Mutating a minibinder against a coil-containing protein

The target is a coil-containing protein, and the sequence here may be just one domain of it. The site is a mostly helical surface rich in glutamate and aspartate, with neutral polar residues and a few hydrophobic ones mixed in.

Target sequence: MPKVYHVKARKDYPNFGIKKGDQHYTWTLKTGPRTSREFRQIAPPRRSQLTTSEFLSTVYDLEDRLASVDNEDDARSLVDELNQLADEQDDKLSNMPEGLKQGPTGQQIEARAEGCREAANEIESLLDNHADEDDWEDTMHQVREVVINYE

Starting minibinder, 94 residues: MKISDIKFEAVPKYHERLRRLARYYRRKGLEAGLVEVEYEGKRYYAFAVQNKKGKVNVFGIWKITPDGEAVRASFREYREVREYVIEKLERESQ

Backbone model:
Amino acid sequence: MPKVYHVKARKDYPNFGIKKGDQHYTWTLKTGPRTSREFRQIAPPRRSQLTTSEFLSTVYDLEDRLASVDNEDDARSLVDELNQLADEQDDKLSNMPEGLKQGPTGQQIEARAEGCREAANEIESLLDNHADEDDWEDTMHQVREVVINYE
Amino acid sequence: MKISDIKFEAVPKYHERLRRLARYYRRKGLEAGLVEVEYEGKRYYAFAVQNKKGKVNVFGIWKITPDGEAVRASFREYREVREYVIEKLERESQ
């Protein structure tokens, strides 16, 4: 992850809504071998903002939501989103040349899909098998402890 | 095929979590644990939970290597074996 700096703006940054004198956060993401993109905002950045990977950005947001989920509807939305993320990784893998599927990139994509699907299925099992209405706090506690093992 | 007390050490990455989950579900009166299954000539472990109505949830699929080691199944194996285990356990409970 890039280093995040907490600084006082020395000029206006209109593209970021920052005015001279504002305390804010800034960081830089590498977008290519010789290119990078600068970001600035008033609030501390979320972990998902500190990566150029669409997968990592998405899964970091899902992890944060999972850690604080407190109701069935939101938990079932997480199940659906994890399965969708796994499906996206499956599509990437299916589109790879066969020789590359066995290499490091293919193994990473496979692990990512598996980890998301496993977590989704574990959450779903917990939700489907609560004993009664008195059991929901215990169920949500177990759901919040589910780990997404995408590596 | 049946949910059994197969030692969770057979799936070492997850054995502590799976043991706790099995105990958690069993305290609720559910059957929970590992099943050994053969699918298309290959052997697998699956972690399954079955409620009193016979509905099954499965998460965690491991392929058993020829030397008896459990490794993570591929994504396609995961989906196919999971659906196979669910269908078989639900059918046998009727």

The binder meets this surface with helix 1, strand 3, helix 2 and several loops. Every structure and every change in binding below is computed, not measured.

1. V58A, in binder strand 3, sends computed binding far above that of the starting design. The valine only grazes target N121, and the alanine has no lasting contact, so the benefit is probably indirect, perhaps from how the binder settles onto the site. Binder Y25 and K28 gain hydrogen bonds to the backbone of target S125 and N129, respectively, and binder Y78 gains one to target E118. Meanwhile, salt bridges to target D128 and E118 and a hydrogen bond to target E110 disappear. This mutant becomes the current lead.

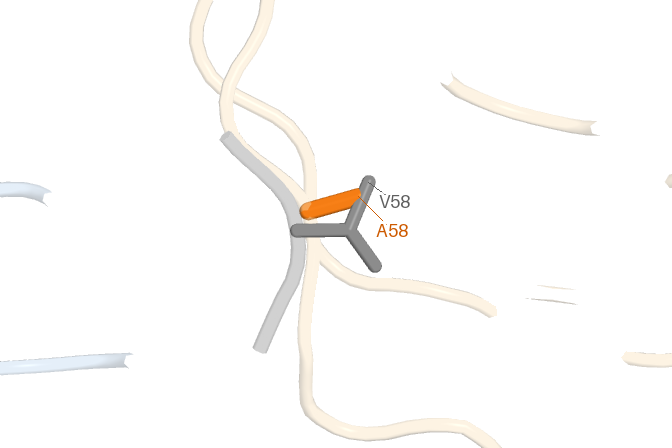
V58A, with the old side chain gray and the new one orange; target residues are blue in close-ups, but none is near enough to appear here. Each close-up shows one of several predicted models, with close polar atoms joined by dashes; the text goes by what most predictions agree on, which may be fewer bonds.

2. Y25F, in helix 1, ranks about level with the current lead. The tyrosine hydrogen-bonds to target S125 and to the backbone of S125 and L126. Phenylalanine gives up those bonds but lies against target S125, L126 and N129, which suggests that the ring matters more than the hydroxyl. The binder keeps Y25.

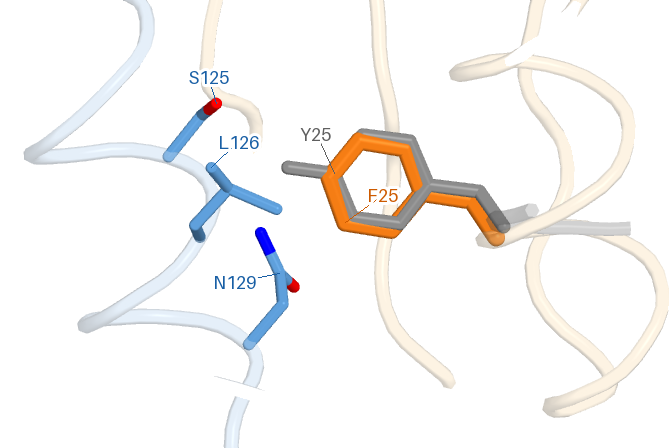
Y25F beside target S125, L126 and N129.

3. With L30Q, in a binder loop, computed binding drops sharply. The leucine rests against target N129, while the mutant cannot be placed reliably on the target. Glutamine could in principle hydrogen-bond to asparagine, but nonpolar packing may be what holds this loop in position. The mutation is dropped.

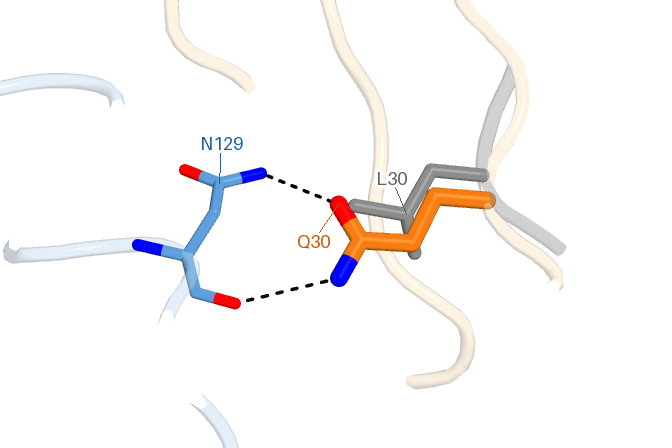
L30Q shown with target N129.

4. L21F, in helix 1, scores far below the current lead. The leucine sits against target E122, whose side-chain carbons offer some nonpolar surface despite the charged tip. The mutant has no dependable binding geometry to inspect. A plausible reading is that the larger, rigid ring does not fit, and the leucine stays.

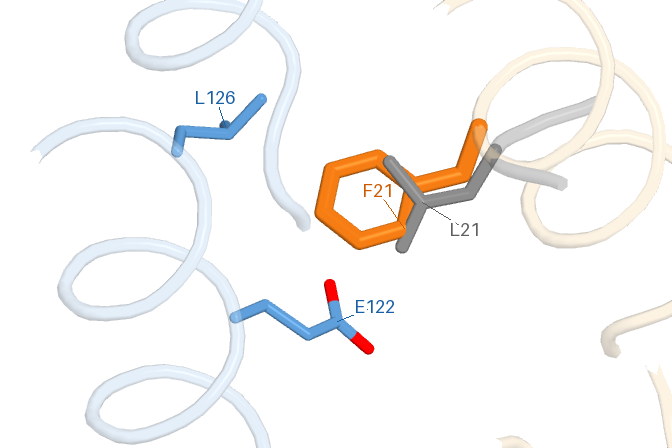
L21F near target E122 and L126.

5. N57E, in strand 3, is predicted to destabilize the complex severely. The asparagine packs against target S125 and hydrogen-bonds to target D128 and N129. The mutant's placement is uncertain, but the chemistry suggests a cause: glutamate lacks the amide's hydrogen-bond donor and would bring negative charge up to target D128. Binder N57 is retained.

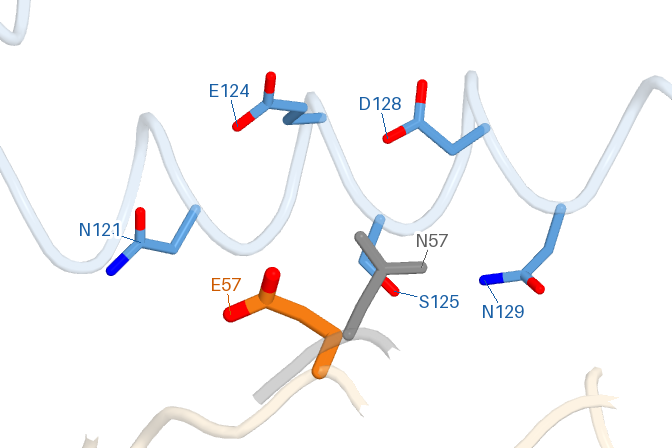
N57E among target N121, E124, S125, D128 and N129.

6. The helix 1 mutant Y24K ranks far worse than the current lead. The tyrosine lies against target L126 and Q142, and with lysine no convincing complex emerges. A positive charge might seem attractive on an acidic target, but a flexible lysine probably cannot cover that leucine as a ring does. The tyrosine is kept.

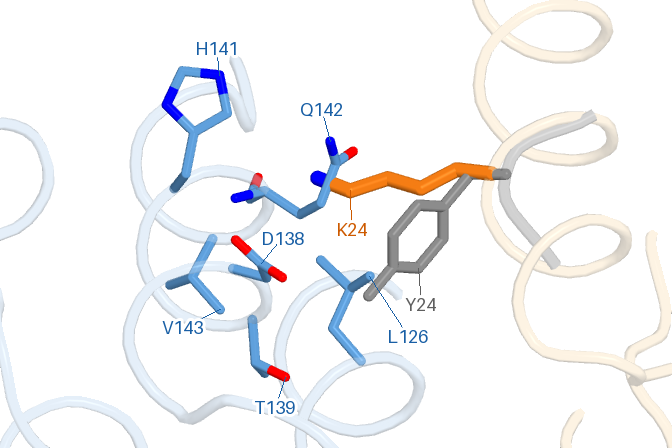
Y24K overlaid on the earlier design's pose, with target residues including L126, D138 and Q142.

7. Y14R and S74T, both in binder loops, together raise computed binding. The tyrosine packs against target N149, whereas the arginine forms salt bridges with target E118 and E122. Binder position 74 only brushes target E110 as either serine or threonine. Elsewhere, binder R17 gains packing and a salt bridge with target E145, and binder F75 picks up target A113. Charge pairing is a plausible explanation, although neither mutation is tested alone. Both are carried forward in what is now the current lead.

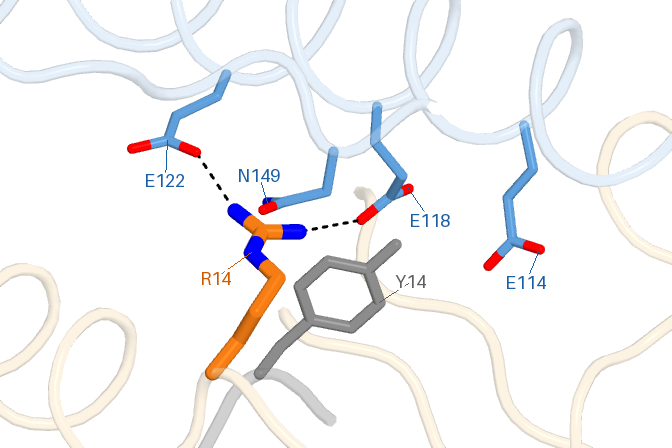
Y14R with target E114, E118, E122 and N149.

8. Combining L21M in helix 1 with T74H in a loop takes computed binding down steeply. Methionine keeps little of the leucine's contact with target E122, while histidine turns a glancing contact with target E110 into a hydrogen bond. Binder R14 loses its salt bridge to target E118, and binder R17 loses its hydrogen bond to the target Q142 backbone and its packing against target E145. Disruption around helix 1 may outweigh the new bond, but the two mutations cannot be judged separately. Neither is kept.

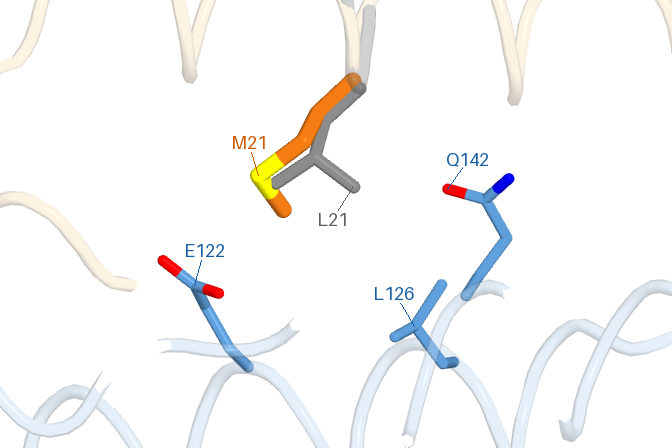
L21M alongside target E122, L126 and Q142.

9. F75N, in helix 2, leaves computed binding essentially unchanged. The phenylalanine touches target A86, D90, A113 and R117, and its backbone hydrogen-bonds to target E110. Asparagine replaces all this with a hydrogen bond to target D90. Binder K55 also regains a salt bridge with target D128, while binder R17 stops packing against target E145. The polar gains may offset the lost packing. The current lead keeps F75.

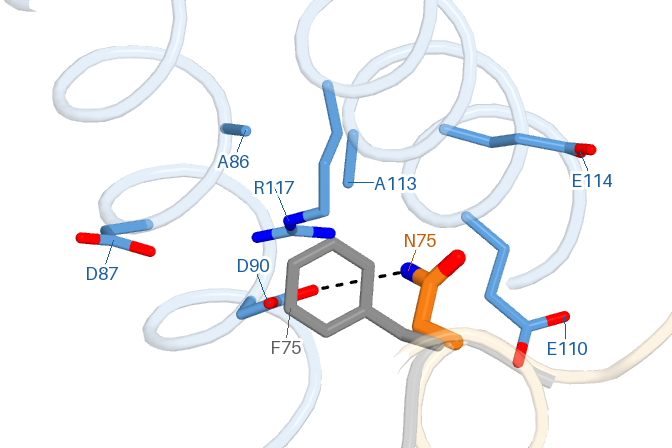
F75N and nearby target residues, including A86, D90, E110, A113 and R117.

10. The double mutant R14K and Y78Q scores about the same as the current lead. In the loop, lysine gives up the salt bridges to target E118 and E122 and only skims target N149. In helix 2, glutamine trades the tyrosine's contacts with target R117, E118 and N121 for packing and a hydrogen bond at target E114, which binder F75 now touches too. Binder R17 loses its packing against target E145. The contacts do not readily explain the tie, which cautions against treating the R14 bridges as essential. Neither mutation is adopted.

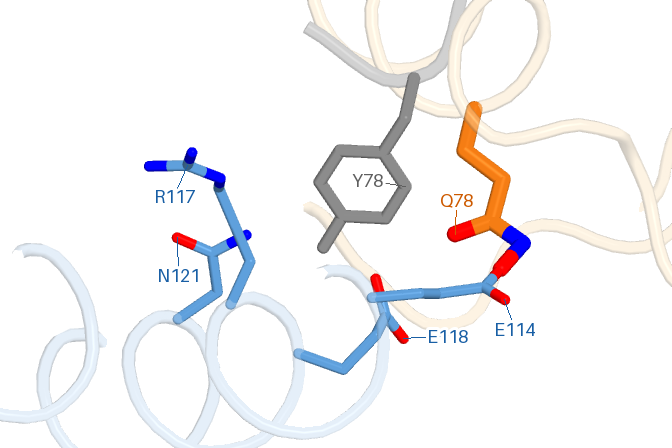
Y78Q with target E114, R117, E118 and N121.

11. N57Q in strand 3 plus R82V in helix 2 ranks much worse. Glutamine preserves the asparagine's contacts and adds a hydrogen bond to target S125. Valine, short and uncharged, loses the arginine's packing against target N121 and its salt bridge with target E124. Binder R14 also loses its salt bridges, and binder R17 its packing against target E145. The contacts cast suspicion on R82V, but the longer glutamine could also shift the binder. Both are discarded.

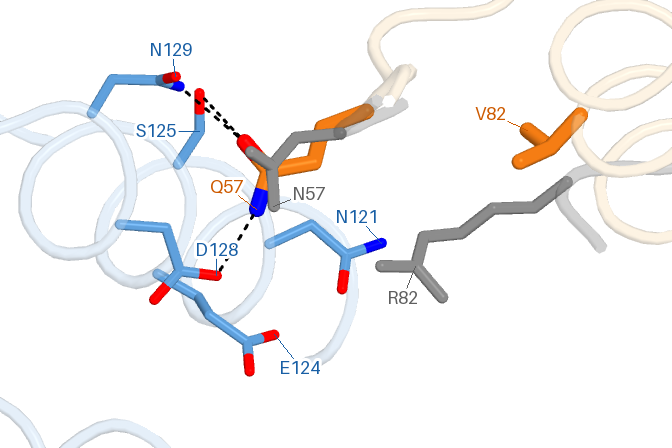
N57Q and R82V with target N121, E124, S125, D128 and N129.

12. R17K in helix 1 and F59T in strand 3 are together predicted to destabilize the complex greatly. In the current lead, the arginine pairs with target E122 and E145 and hydrogen-bonds to the target Q142 backbone, while the phenylalanine covers target N121, E122 and S125. The mutant finds no trustworthy position on the target. Lysine's shorter reach, the missing ring, or both could be responsible, and the original residues stay.

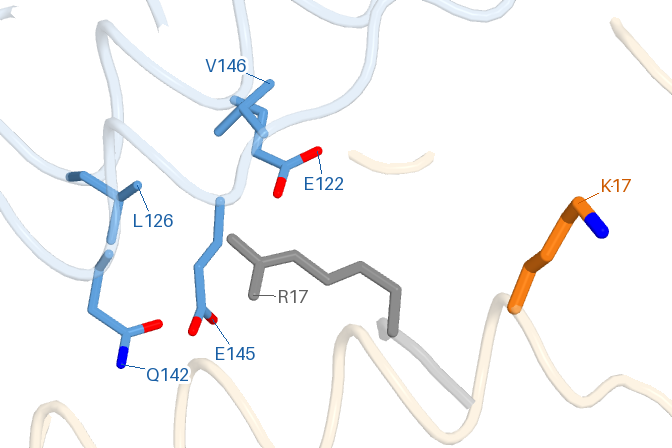
R17K superimposed on the earlier design's pose, with target E122, L126, Q142, E145 and V146.

13. With N51H in strand 2 and F75M in helix 2, the mutant scores far below the current lead. Beforehand, the asparagine hardly reaches target N129, and the phenylalanine rests against target A86, D90, A113 and R117. Afterward, the arrangement is too uncertain to read. The tolerance for F75N hints at N51H as the problem, but methionine is a different substitution and cannot be cleared. Neither goes forward.

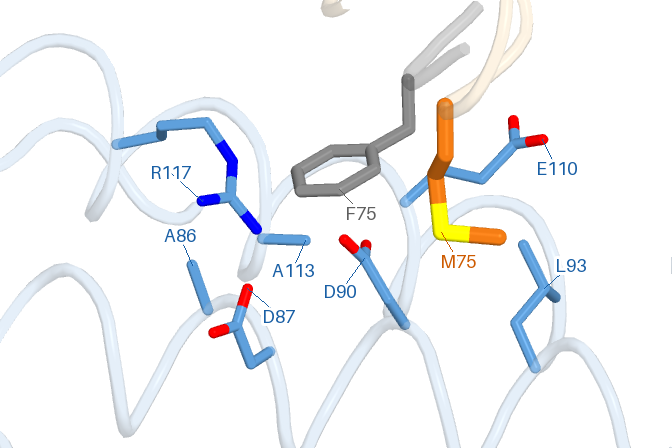
F75M amid target residues including A86, D90, L93, A113 and R117.

14. R20S, in helix 1, makes no appreciable difference to computed binding. Neither side chain holds a persistent contact with the target, which fits the result. Binder R17 loses its salt bridge to target E145 at no evident cost. The current lead stands.

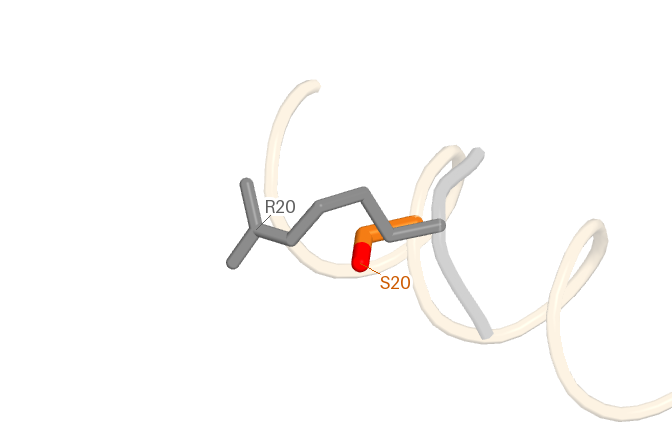
R20S, with no target residue close enough to draw.

15. Y24F, also in helix 1, ranks on a par with the current lead and is not adopted. Phenylalanine preserves the packing against target L126 and Q142 and adds target D138. Set beside Y24K, this suggests that the position depends on its ring and can spare the hydroxyl.

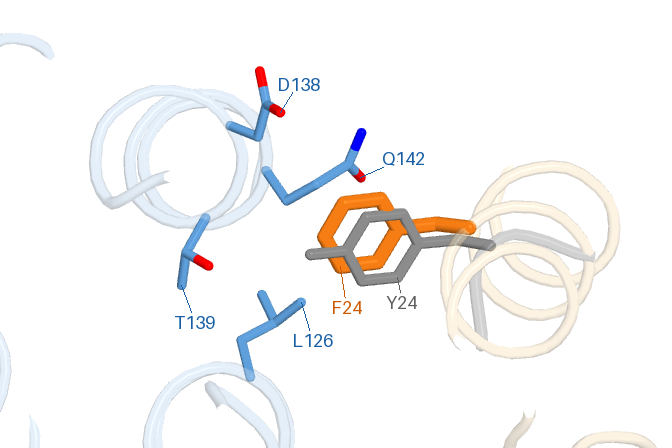
Y24F next to target L126, D138, T139 and Q142.

The best design overall is mutant 7, carrying Y14R, V58A and S74T. It ranks far better than the start, and its interface is predicted with confidence.

Final sequence: MKISDIKFEAVPKRHERLRRLARYYRRKGLEAGLVEVEYEGKRYYAFAVQNKKGKVNAFGIWKITPDGEAVRATFREYREVREYVIEKLERESQ

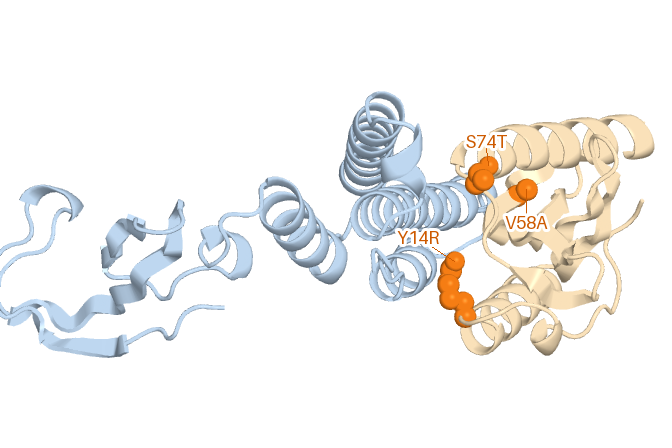
The final complex, with the target pale blue, the binder pale orange and the side chains changed by Y14R, V58A and S74T as orange spheres.

The predictions favor a binder that combines close packing around target E122, S125, L126 and N129 with positive charge facing the nearby glutamates. On the binder, that means leucine at 21 and 30, an aromatic ring at 24 and 25 with the hydroxyl optional, a neutral hydrogen-bonding asparagine at 57, and alanine rather than valine at 58. They also favor keeping binder R17, F59 and R82, although that evidence comes from paired mutations.

Binder positions 14, 20, 75 and 78 look more forgiving, since each accepts a substitution, alone or in a pair, with little change in computed binding. The changes to avoid, by these predictions, are a bulky ring at 21, lysine at 24, a polar glutamine at 30, and a negative charge at 57 facing target D128.